Target, a bacterial sulfurtransferase of the TusA family (possibly one domain of it): MSEAPLAVDGELDTFGMCCPMPIYATSQKLKELAAGQVLKVSSDDPGFLKDLPAWCKQTGNPCLRIGEEESGEYVGYVCKQ

Starting antibody Fv, heavy-chain and light-chain variable domains: VH: QVQLQQSRAELARPGASVKMSCKASGYNFTGMMIQWVKQRPGQALEWIGYIMPFYGKSKNNQKFKDKATLTADKSSSTAYMQLSSLTSDDSAVYYCARYFNGLAYWGQGTTLTVSS VL: DIVLTQSPAILSVTPGDSVSLSCRASQSRSNPPHWYQQRSHESPRLLITYNNNLASGIPSRFSGNGSGTDFTLNINSVETEDFGMYFCQQRIGTRLTFGGGTKLEIK

This is the structural model for those sequences.
Amino acid sequence: MSEAPLAVDGELDTFGMCCPMPIYATSQKLKELAAGQVLKVSSDDPGFLKDLPAWCKQTGNPCLRIGEEESGEYVGYVCKQ
Amino acid sequence: QVQLQQSRAELARPGASVKMSCKASGYNFTGMMIQWVKQRPGQALEWIGYIMPFYGKSKNNQKFKDKATLTADKSSSTAYMQLSSLTSDDSAVYYCARYFNGLAYWGQGTTLTVSS
Amino acid sequence: DIVLTQSPAILSVTPGDSVSLSCRASQSRSNPPHWYQQRSHESPRLLITYNNNLASGIPSRFSGNGSGTDFTLNINSVETEDFGMYFCQQRIGTRLTFGGGTKLEIK
């Protein structure tokens, strides 16, 4: 493991969803978390890499990390504000 | 209510191609991917691939990369699978399904019989 | 690639028996399996999500457990409508993989 794992407080699997559904599901799941908590979101939507950071910037919920895994899925980490 | 209505049974000869359909209703068609699954009589389920209607892009199991072509028509909310160069091994029931925390919604299946 | 091996291939029981169906992954994964039931001449039906969550409308006599590479579907007090095929399924990245299935049949 070349990068230390982030501690997470919740997980959301959006596999099978396409734009805009992964972002919508992320926004709904974040409502269940407290400020400062971290949500791990996985997606197979190619648009997720661009859409999640943009949404995070717009809403003030930091995107701590996002990338494509070796398996081909995308994983993002969002901190609830 | 989510429904996936598949096209009628097909009879084909070896070497031919067939195109079957999966018409979706009861949800936003472009917001969800459609999965395709093969099942030969008395055998296990086999994942073929999926179509992303929003992008018009698909991903296939490597086993089916030259066998199945997955497409979608947004205006009719219909996904399609074309099977080419048919052989008797292609005789099976083919399902479309929608993934949301597992394959929660399935079509009724389309039976393909390939015979000489 | 991950292979899901289900055992036994065929399980013959009398209604009222309690049974366990095995699904073993060839490699450890953090993404837990889903379970499906398929009655004769029907489409598959989702039973269990993420190893141990009962899907909507599924009777509580069904349950799942396990971790790592070894997963189990339990049926307490088999009823006549429970006979049929059972499949486990895992998602690995963007790919879906099914087990070979277990046929539950009347003794």

The site centers on a target loop running from Phe15 to Pro20, flanked by Asp13 in a strand and Met21 in a helix. It also takes in loop residues Asp44 and Asp45, helical Pro46 and Gly47, and Ser71 to Glu73, which pass from a loop into a strand. Numbering is sequential along each chain and follows no antibody scheme. Binder residues are labeled heavy-chain or light-chain, and all others belong to the target.

In the starting design, heavy-chain Gly31 and Met33 of CDR-H1 form backbone hydrogen bonds with target Cys18 and Gly16. CDR-H2 covers Cys18, Cys19 and Asp45 to Gly47, CDR-H3 meets Phe15 and Met17, and the light chain reaches Asp13, Phe15 and Glu73.

All structures and outcomes here are computed, with nothing measured in a laboratory. Each round applies script-chosen edits to the best design so far, called the template, and is judged against it.

In round 1, the heavy-chain F54I/Y55F substitution in CDR-H2 is predicted to reduce affinity sharply. In the template, heavy-chain Phe54 rests against target Cys19, while heavy-chain Tyr55 lies along Asp45 and Pro46 and hydrogen-bonds to Asp45 and the Gly47 backbone. The variant cannot be placed reliably on the target. Losing the tyrosine hydroxyl is a plausible cause, but losing the neighboring ring could also contribute. The template is unchanged.

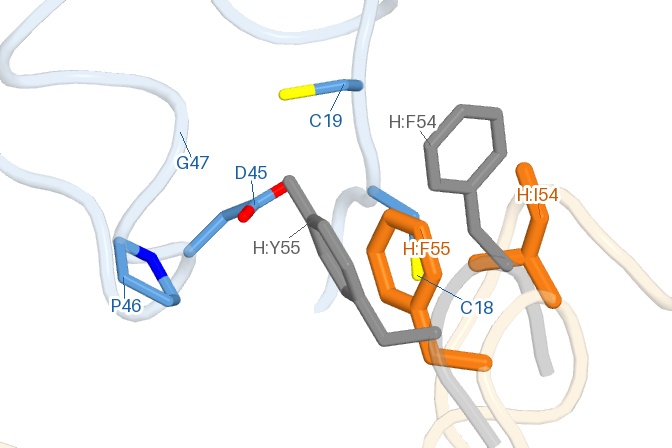
Heavy-chain F54I/Y55F near target Cys19, Asp45, Pro46 and Gly47, with old side chains in gray, new ones in orange and target residues in blue. Here and below, any dashes link polar atoms that lie close in one sampled model; the text goes by what most predictions agree on, which may be fewer bonds.

Once heavy-chain M32F is made in round 2, the binder is expected to grip the target more tightly. The CDR-H1 methionine touches target Met17, whereas phenylalanine reaches both Met17 and Met21. Aromatic rings pair well with the polarizable sulfur of methionine, which may explain the gain. Light-chain Thr94 also shifts from Glu73 to Phe15. This design becomes the template.

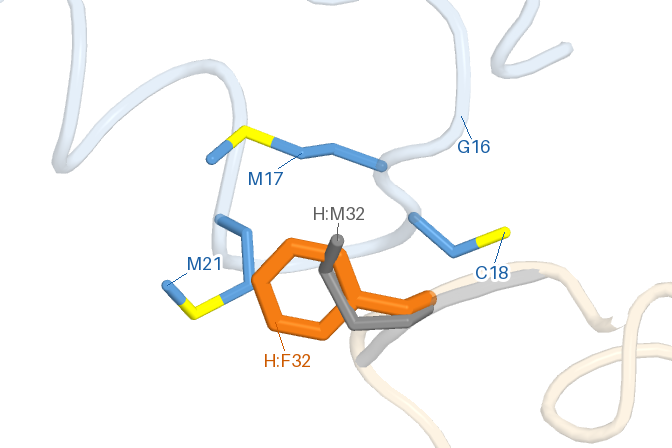
Heavy-chain M32F with target Met17 and Met21.

For round 3, the calculations indicate that heavy-chain F100Y with light-chain R91S disfavors complex formation. The CDR-H3 ring still meets target Met17. In CDR-L3, serine keeps the contact with Phe15 but gives up the arginine's salt bridges to Asp13 and Glu73. New contacts elsewhere, including a backbone hydrogen bond from light-chain Gly93 to Ser71, do not compensate. The missing charge is the likelier cause, though neither edit is tested alone. Both are dropped.

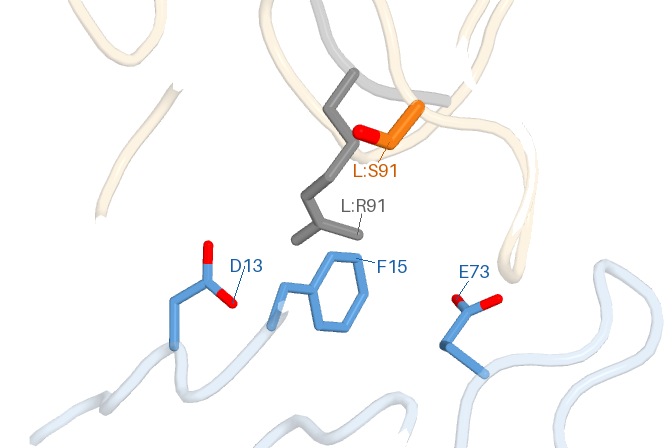
Light-chain R91S with target Asp13, Phe15 and Glu73.

Introducing heavy-chain Y99D in round 4 greatly lowers predicted affinity. The CDR-H3 tyrosine sits against target Phe15, and with aspartate the model finds no dependable binding arrangement. The edit replaces a ring with a short, charged group beside a hydrophobic residue, in a site already rich in acids, and either feature could be responsible. The tyrosine stays.

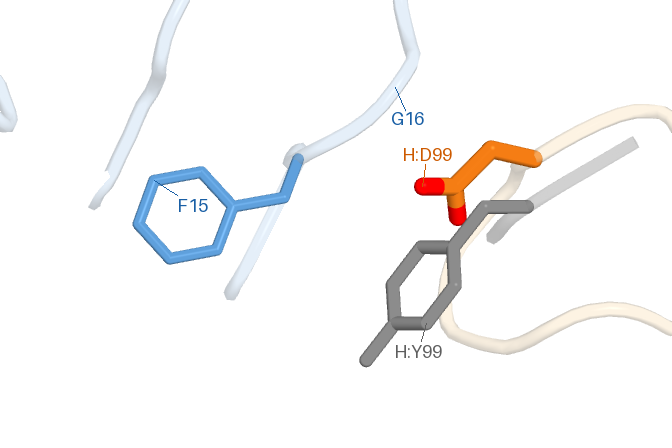
Heavy-chain Y99D with target Phe15 and Gly16.

In round 5, the heavy-chain F32Y substitution is about neutral for predicted affinity. Tyrosine contacts target Met17 and Met21 just as phenylalanine does, and its hydroxyl gains no hydrogen bond to the target. The shared ring appears to be what matters, and the template keeps phenylalanine.

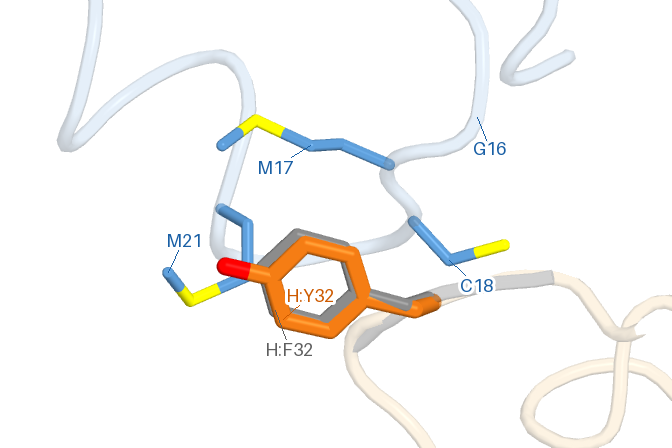
Heavy-chain F32Y with target Met17 and Met21.

With heavy-chain G31N and light-chain R91K in round 6, the modeled grip tightens. Asparagine preserves the backbone hydrogen bond to target Cys18 and adds a contact with Met21, which heavy-chain Phe32 now leaves. Lysine retains the salt bridges to Asp13 and Glu73 and the contact with Phe15. Nearby, heavy-chain Tyr50 engages Phe15 and hydrogen-bonds to Asp44, while light-chain Tyr50 loses its bond to Asp13. The gain cannot be assigned to either edit, and both enter the template.

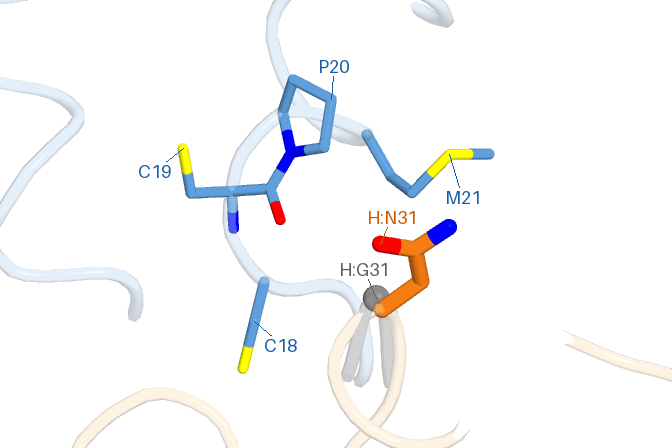
Heavy-chain G31N with target Cys18 to Met21.

In round 7, heavy-chain N31M/Y50H is calculated to disfavor the complex. Methionine keeps the backbone bond to target Cys18 and extends over Pro20 as well as Met21. The smaller histidine in CDR-H2, however, holds neither of the tyrosine's contacts with Phe15 and Asp44, and heavy-chain Met33 also leaves Phe15. Thinner coverage of Phe15 may contribute, but the methionine edit could carry its own cost. Neither is kept.

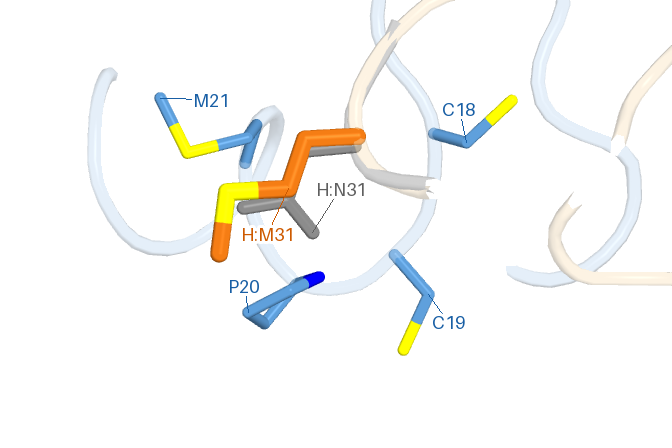
Heavy-chain N31M with target Cys18, Pro20 and Met21.

Introducing heavy-chain N31L in round 8 lowers predicted affinity. Leucine makes the same backbone bond to target Cys18 and the same contact with Met21 as asparagine, so the contacts do not explain the loss. Added hydrophobicity alone is apparently not enough here, and the template stands.

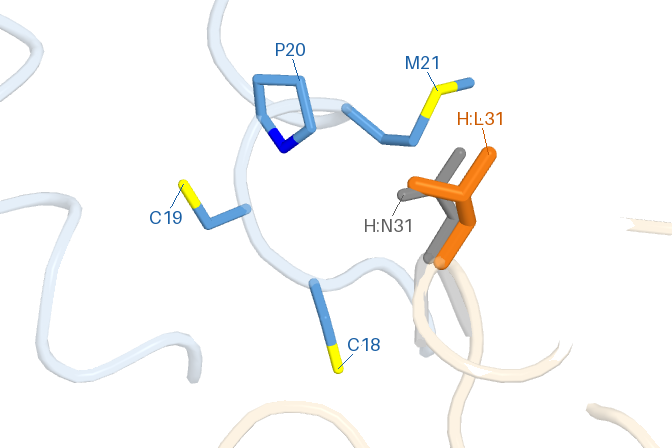
Heavy-chain N31L with target Cys18 to Met21.

In round 9, the heavy-chain N31S/Y55I substitution reduces computed affinity. Serine preserves the contacts with target Cys18 and Met21. Isoleucine still touches Pro46 but cannot supply the tyrosine's hydrogen bonds to Asp45 and Gly47, and heavy-chain Phe54 slips off Cys19. Together with round 1, this suggests that the tyrosine anchors CDR-H2, although both rounds include a second edit. The pair is discarded.

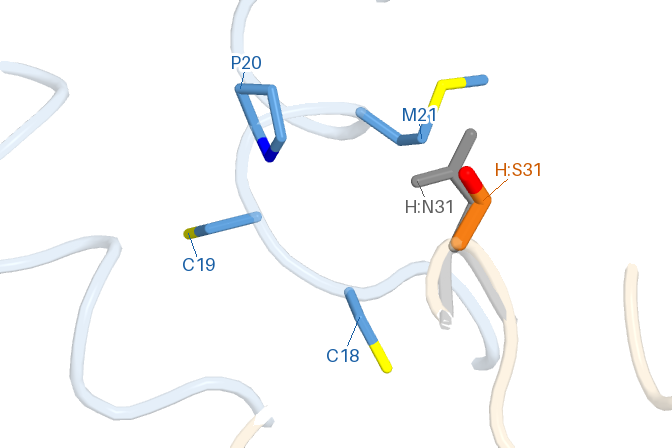
Heavy-chain N31S with target Cys18 to Met21.

Once heavy-chain F100W is made in round 10, the binder is expected to hold the target about as tightly as the template does. The larger indole keeps the contact with target Met17 and also reaches Thr14. The position seems to have room for a bigger ring without profiting from it, so phenylalanine remains.

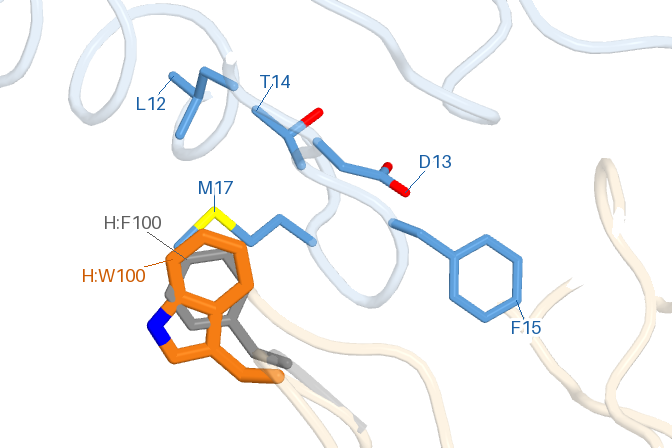
Heavy-chain F100W with target Thr14 and Met17.

For round 11, the calculations indicate that heavy-chain M33K works against complex formation. The methionine lies against target Phe15, Gly16 and Asp44. Lysine keeps the backbone bond to Gly16 and forms a salt bridge with Asp44, but no longer touches Phe15. The ion pair may not repay the cost of drawing a charge out of water and into the interface. The edit is not adopted.

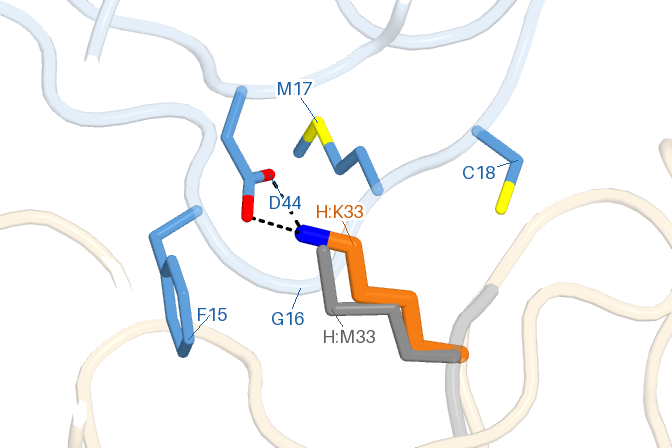
Heavy-chain M33K with target Phe15, Gly16 and Asp44.

Introducing heavy-chain F32L with light-chain G93R in round 12 weakens predicted binding. Leucine still contacts target Met17. In CDR-L3, arginine leans on Ser71 but forms no salt bridge with Glu73, both of which the glycine only grazes. Loss of the aromatic ring would fit rounds 2 and 5, but replacing a flexible glycine could also strain the loop. The template carries on without either edit.

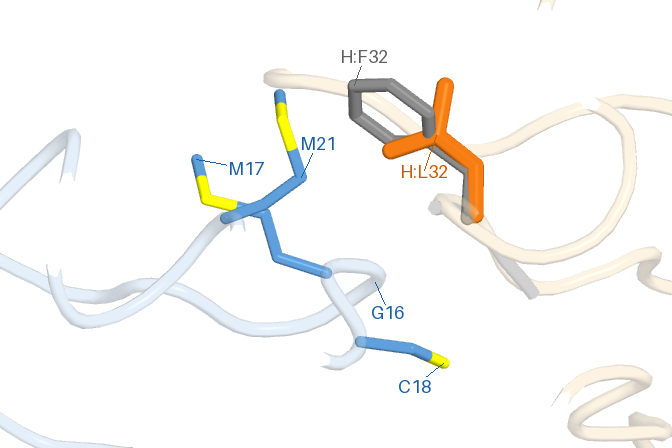
Heavy-chain F32L with target Met17 and Met21.

In round 13, the heavy-chain M33K/Y50R substitution is predicted to reduce affinity. Lysine again pairs with target Asp44, and now also touches Cys18 and hydrogen-bonds to the Met17 backbone. Arginine finds no lasting partner on the target in place of the tyrosine's contacts with Phe15 and Asp44. Since the lysine is unfavorable alone, the arginine's share is uncertain. Both edits are set aside.

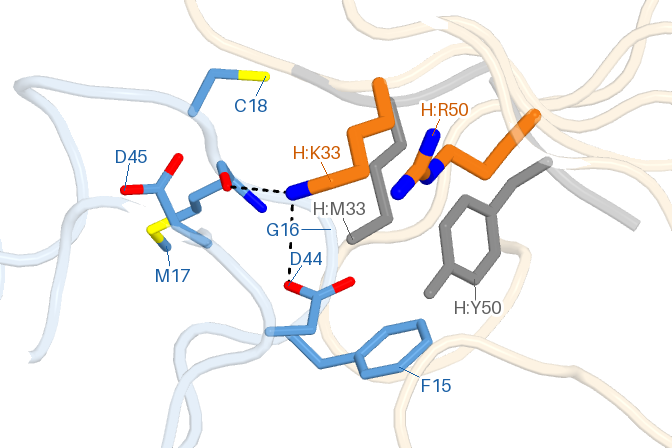
Heavy-chain M33K/Y50R with target Phe15 to Cys18, Asp44 and Asp45.

With heavy-chain Y50W in round 14, the modeled grip stays about the same. Tryptophan only brushes target Phe15 and Asp44, and the hydrogen bond to Asp44 disappears. That bond therefore seems dispensable, at least when a large aromatic side chain fills the position. The template retains tyrosine.

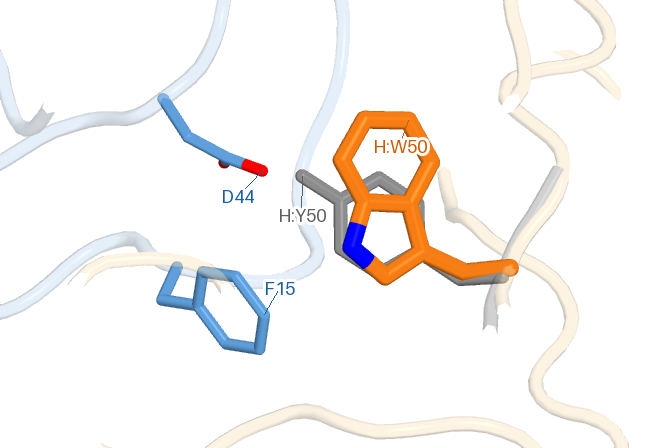
Heavy-chain Y50W with target Phe15 and Asp44.

In round 15, heavy-chain F32N/F100W is calculated to disfavor the complex. Asparagine trades the ring's contact with target Met17 for a hydrogen bond to the Gly16 backbone, while tryptophan touches Met17 and Met21. Heavy-chain Tyr50 disengages from Phe15 and Asp44. Because the tryptophan is neutral alone, the asparagine is the probable cause, consistent with an aromatic preference at heavy-chain position 32. Neither edit is carried forward.

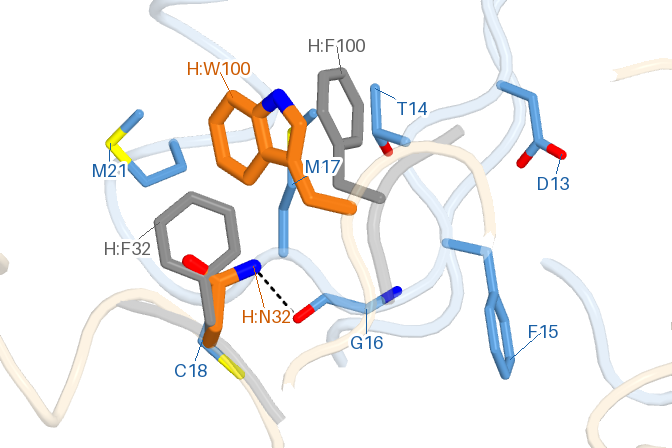
Heavy-chain F32N/F100W with target Gly16, Met17 and Met21.

Introducing light-chain L96A in round 16 lowers predicted affinity steeply. This CDR-L3 leucine has only marginal contact with target Phe15 in the template, and alanine has no persistent contact. The other changes are wider, as heavy-chain Tyr50 loses Phe15 and Asp44, and heavy-chain Met33 loses Asp44. The leucine may buttress these neighbors where the two chains meet, and it is retained.

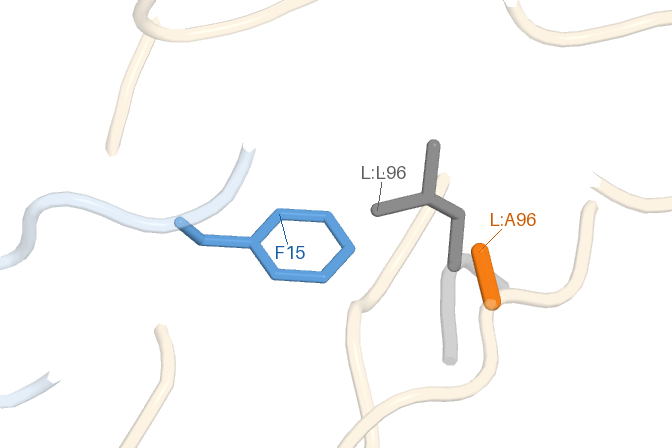
Light-chain L96A with target Phe15.

In round 17, the heavy-chain N31F/M33S substitution enhances predicted affinity. Phenylalanine keeps the backbone bond to target Cys18 and spreads over Pro20 and Met21. Serine holds the backbone bond to Gly16 while giving up the methionine's contacts with Phe15 and Asp44. Heavy-chain Phe32 regains Met21, and light-chain Thr94 regains Phe15. A flat ring may suit this proline and methionine surface better than the aliphatic side chains tried, or the small serine may let the loop settle. The two effects cannot be separated, and both edits join the template.

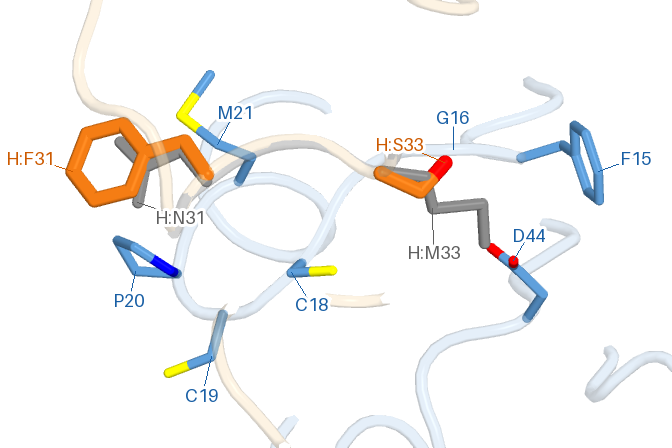
Heavy-chain N31F/M33S with target Gly16, Cys18, Pro20, Met21 and Asp44.

Once heavy-chain S33R is made in round 18, the binder is expected to grip far more loosely. Arginine keeps the bond to target Gly16 and adds a salt bridge with Asp44, but heavy-chain Tyr50 loses Phe15 and Asp44, and heavy-chain Phe32 loses Met21. As with lysine, a long cation here seems to cost more than its ion pair returns. Serine stays.

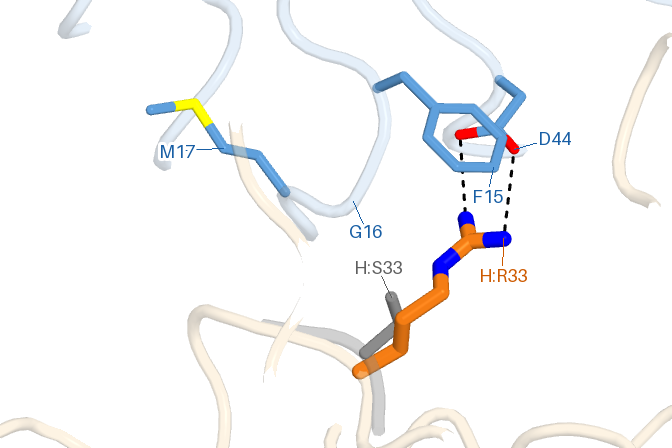
Heavy-chain S33R with target Phe15, Gly16 and Asp44.

The best design overall comes from round 17 and differs from the start by heavy-chain G31F/M32F/M33S and light-chain R91K. Its predicted binding is far better than that of the starting design, and its interface is modeled with confidence.

Final design: VH: QVQLQQSRAELARPGASVKMSCKASGYNFTFFSIQWVKQRPGQALEWIGYIMPFYGKSKNNQKFKDKATLTADKSSSTAYMQLSSLTSDDSAVYYCARYFNGLAYWGQGTTLTVSS VL: DIVLTQSPAILSVTPGDSVSLSCRASQSRSNPPHWYQQRSHESPRLLITYNNNLASGIPSRFSGNGSGTDFTLNINSVETEDFGMYFCQQKIGTRLTFGGGTKLEIK

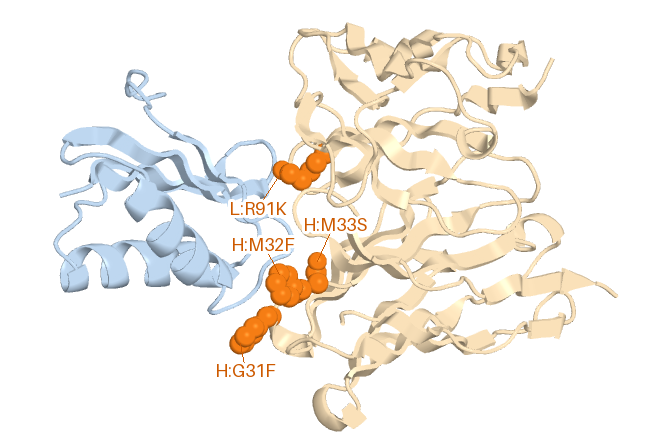
The whole final complex, with the target in pale blue, the binder in pale orange and the side chains that differ from the start as orange spheres.

The predictions favor a CDR-H1 that hydrogen-bonds through its backbone to target Gly16 and Cys18 and lays aromatic rings over Met17, Pro20 and Met21. Heavy-chain position 32 does best with phenylalanine or tyrosine, while phenylalanine at 31 and serine at 33 are supported only as a pair. Around target Phe15, the predictions favor keeping heavy-chain Tyr99, light-chain Leu96 and a large aromatic residue at heavy-chain position 50. Heavy-chain position 100 accepts phenylalanine or tryptophan against Met17.

The favored polar contacts, on evidence from paired edits, are those of heavy-chain Tyr55 with target Asp45 and Gly47, next to heavy-chain Phe54 on Cys19, and of lysine or arginine at light-chain position 91 with Asp13 and Glu73. The predictions disfavor leucine at heavy-chain position 31, aspartate at heavy-chain position 99 and shrinking light-chain Leu96 to alanine. They also disfavor lysine or arginine at heavy-chain position 33, even though each forms a salt bridge with target Asp44.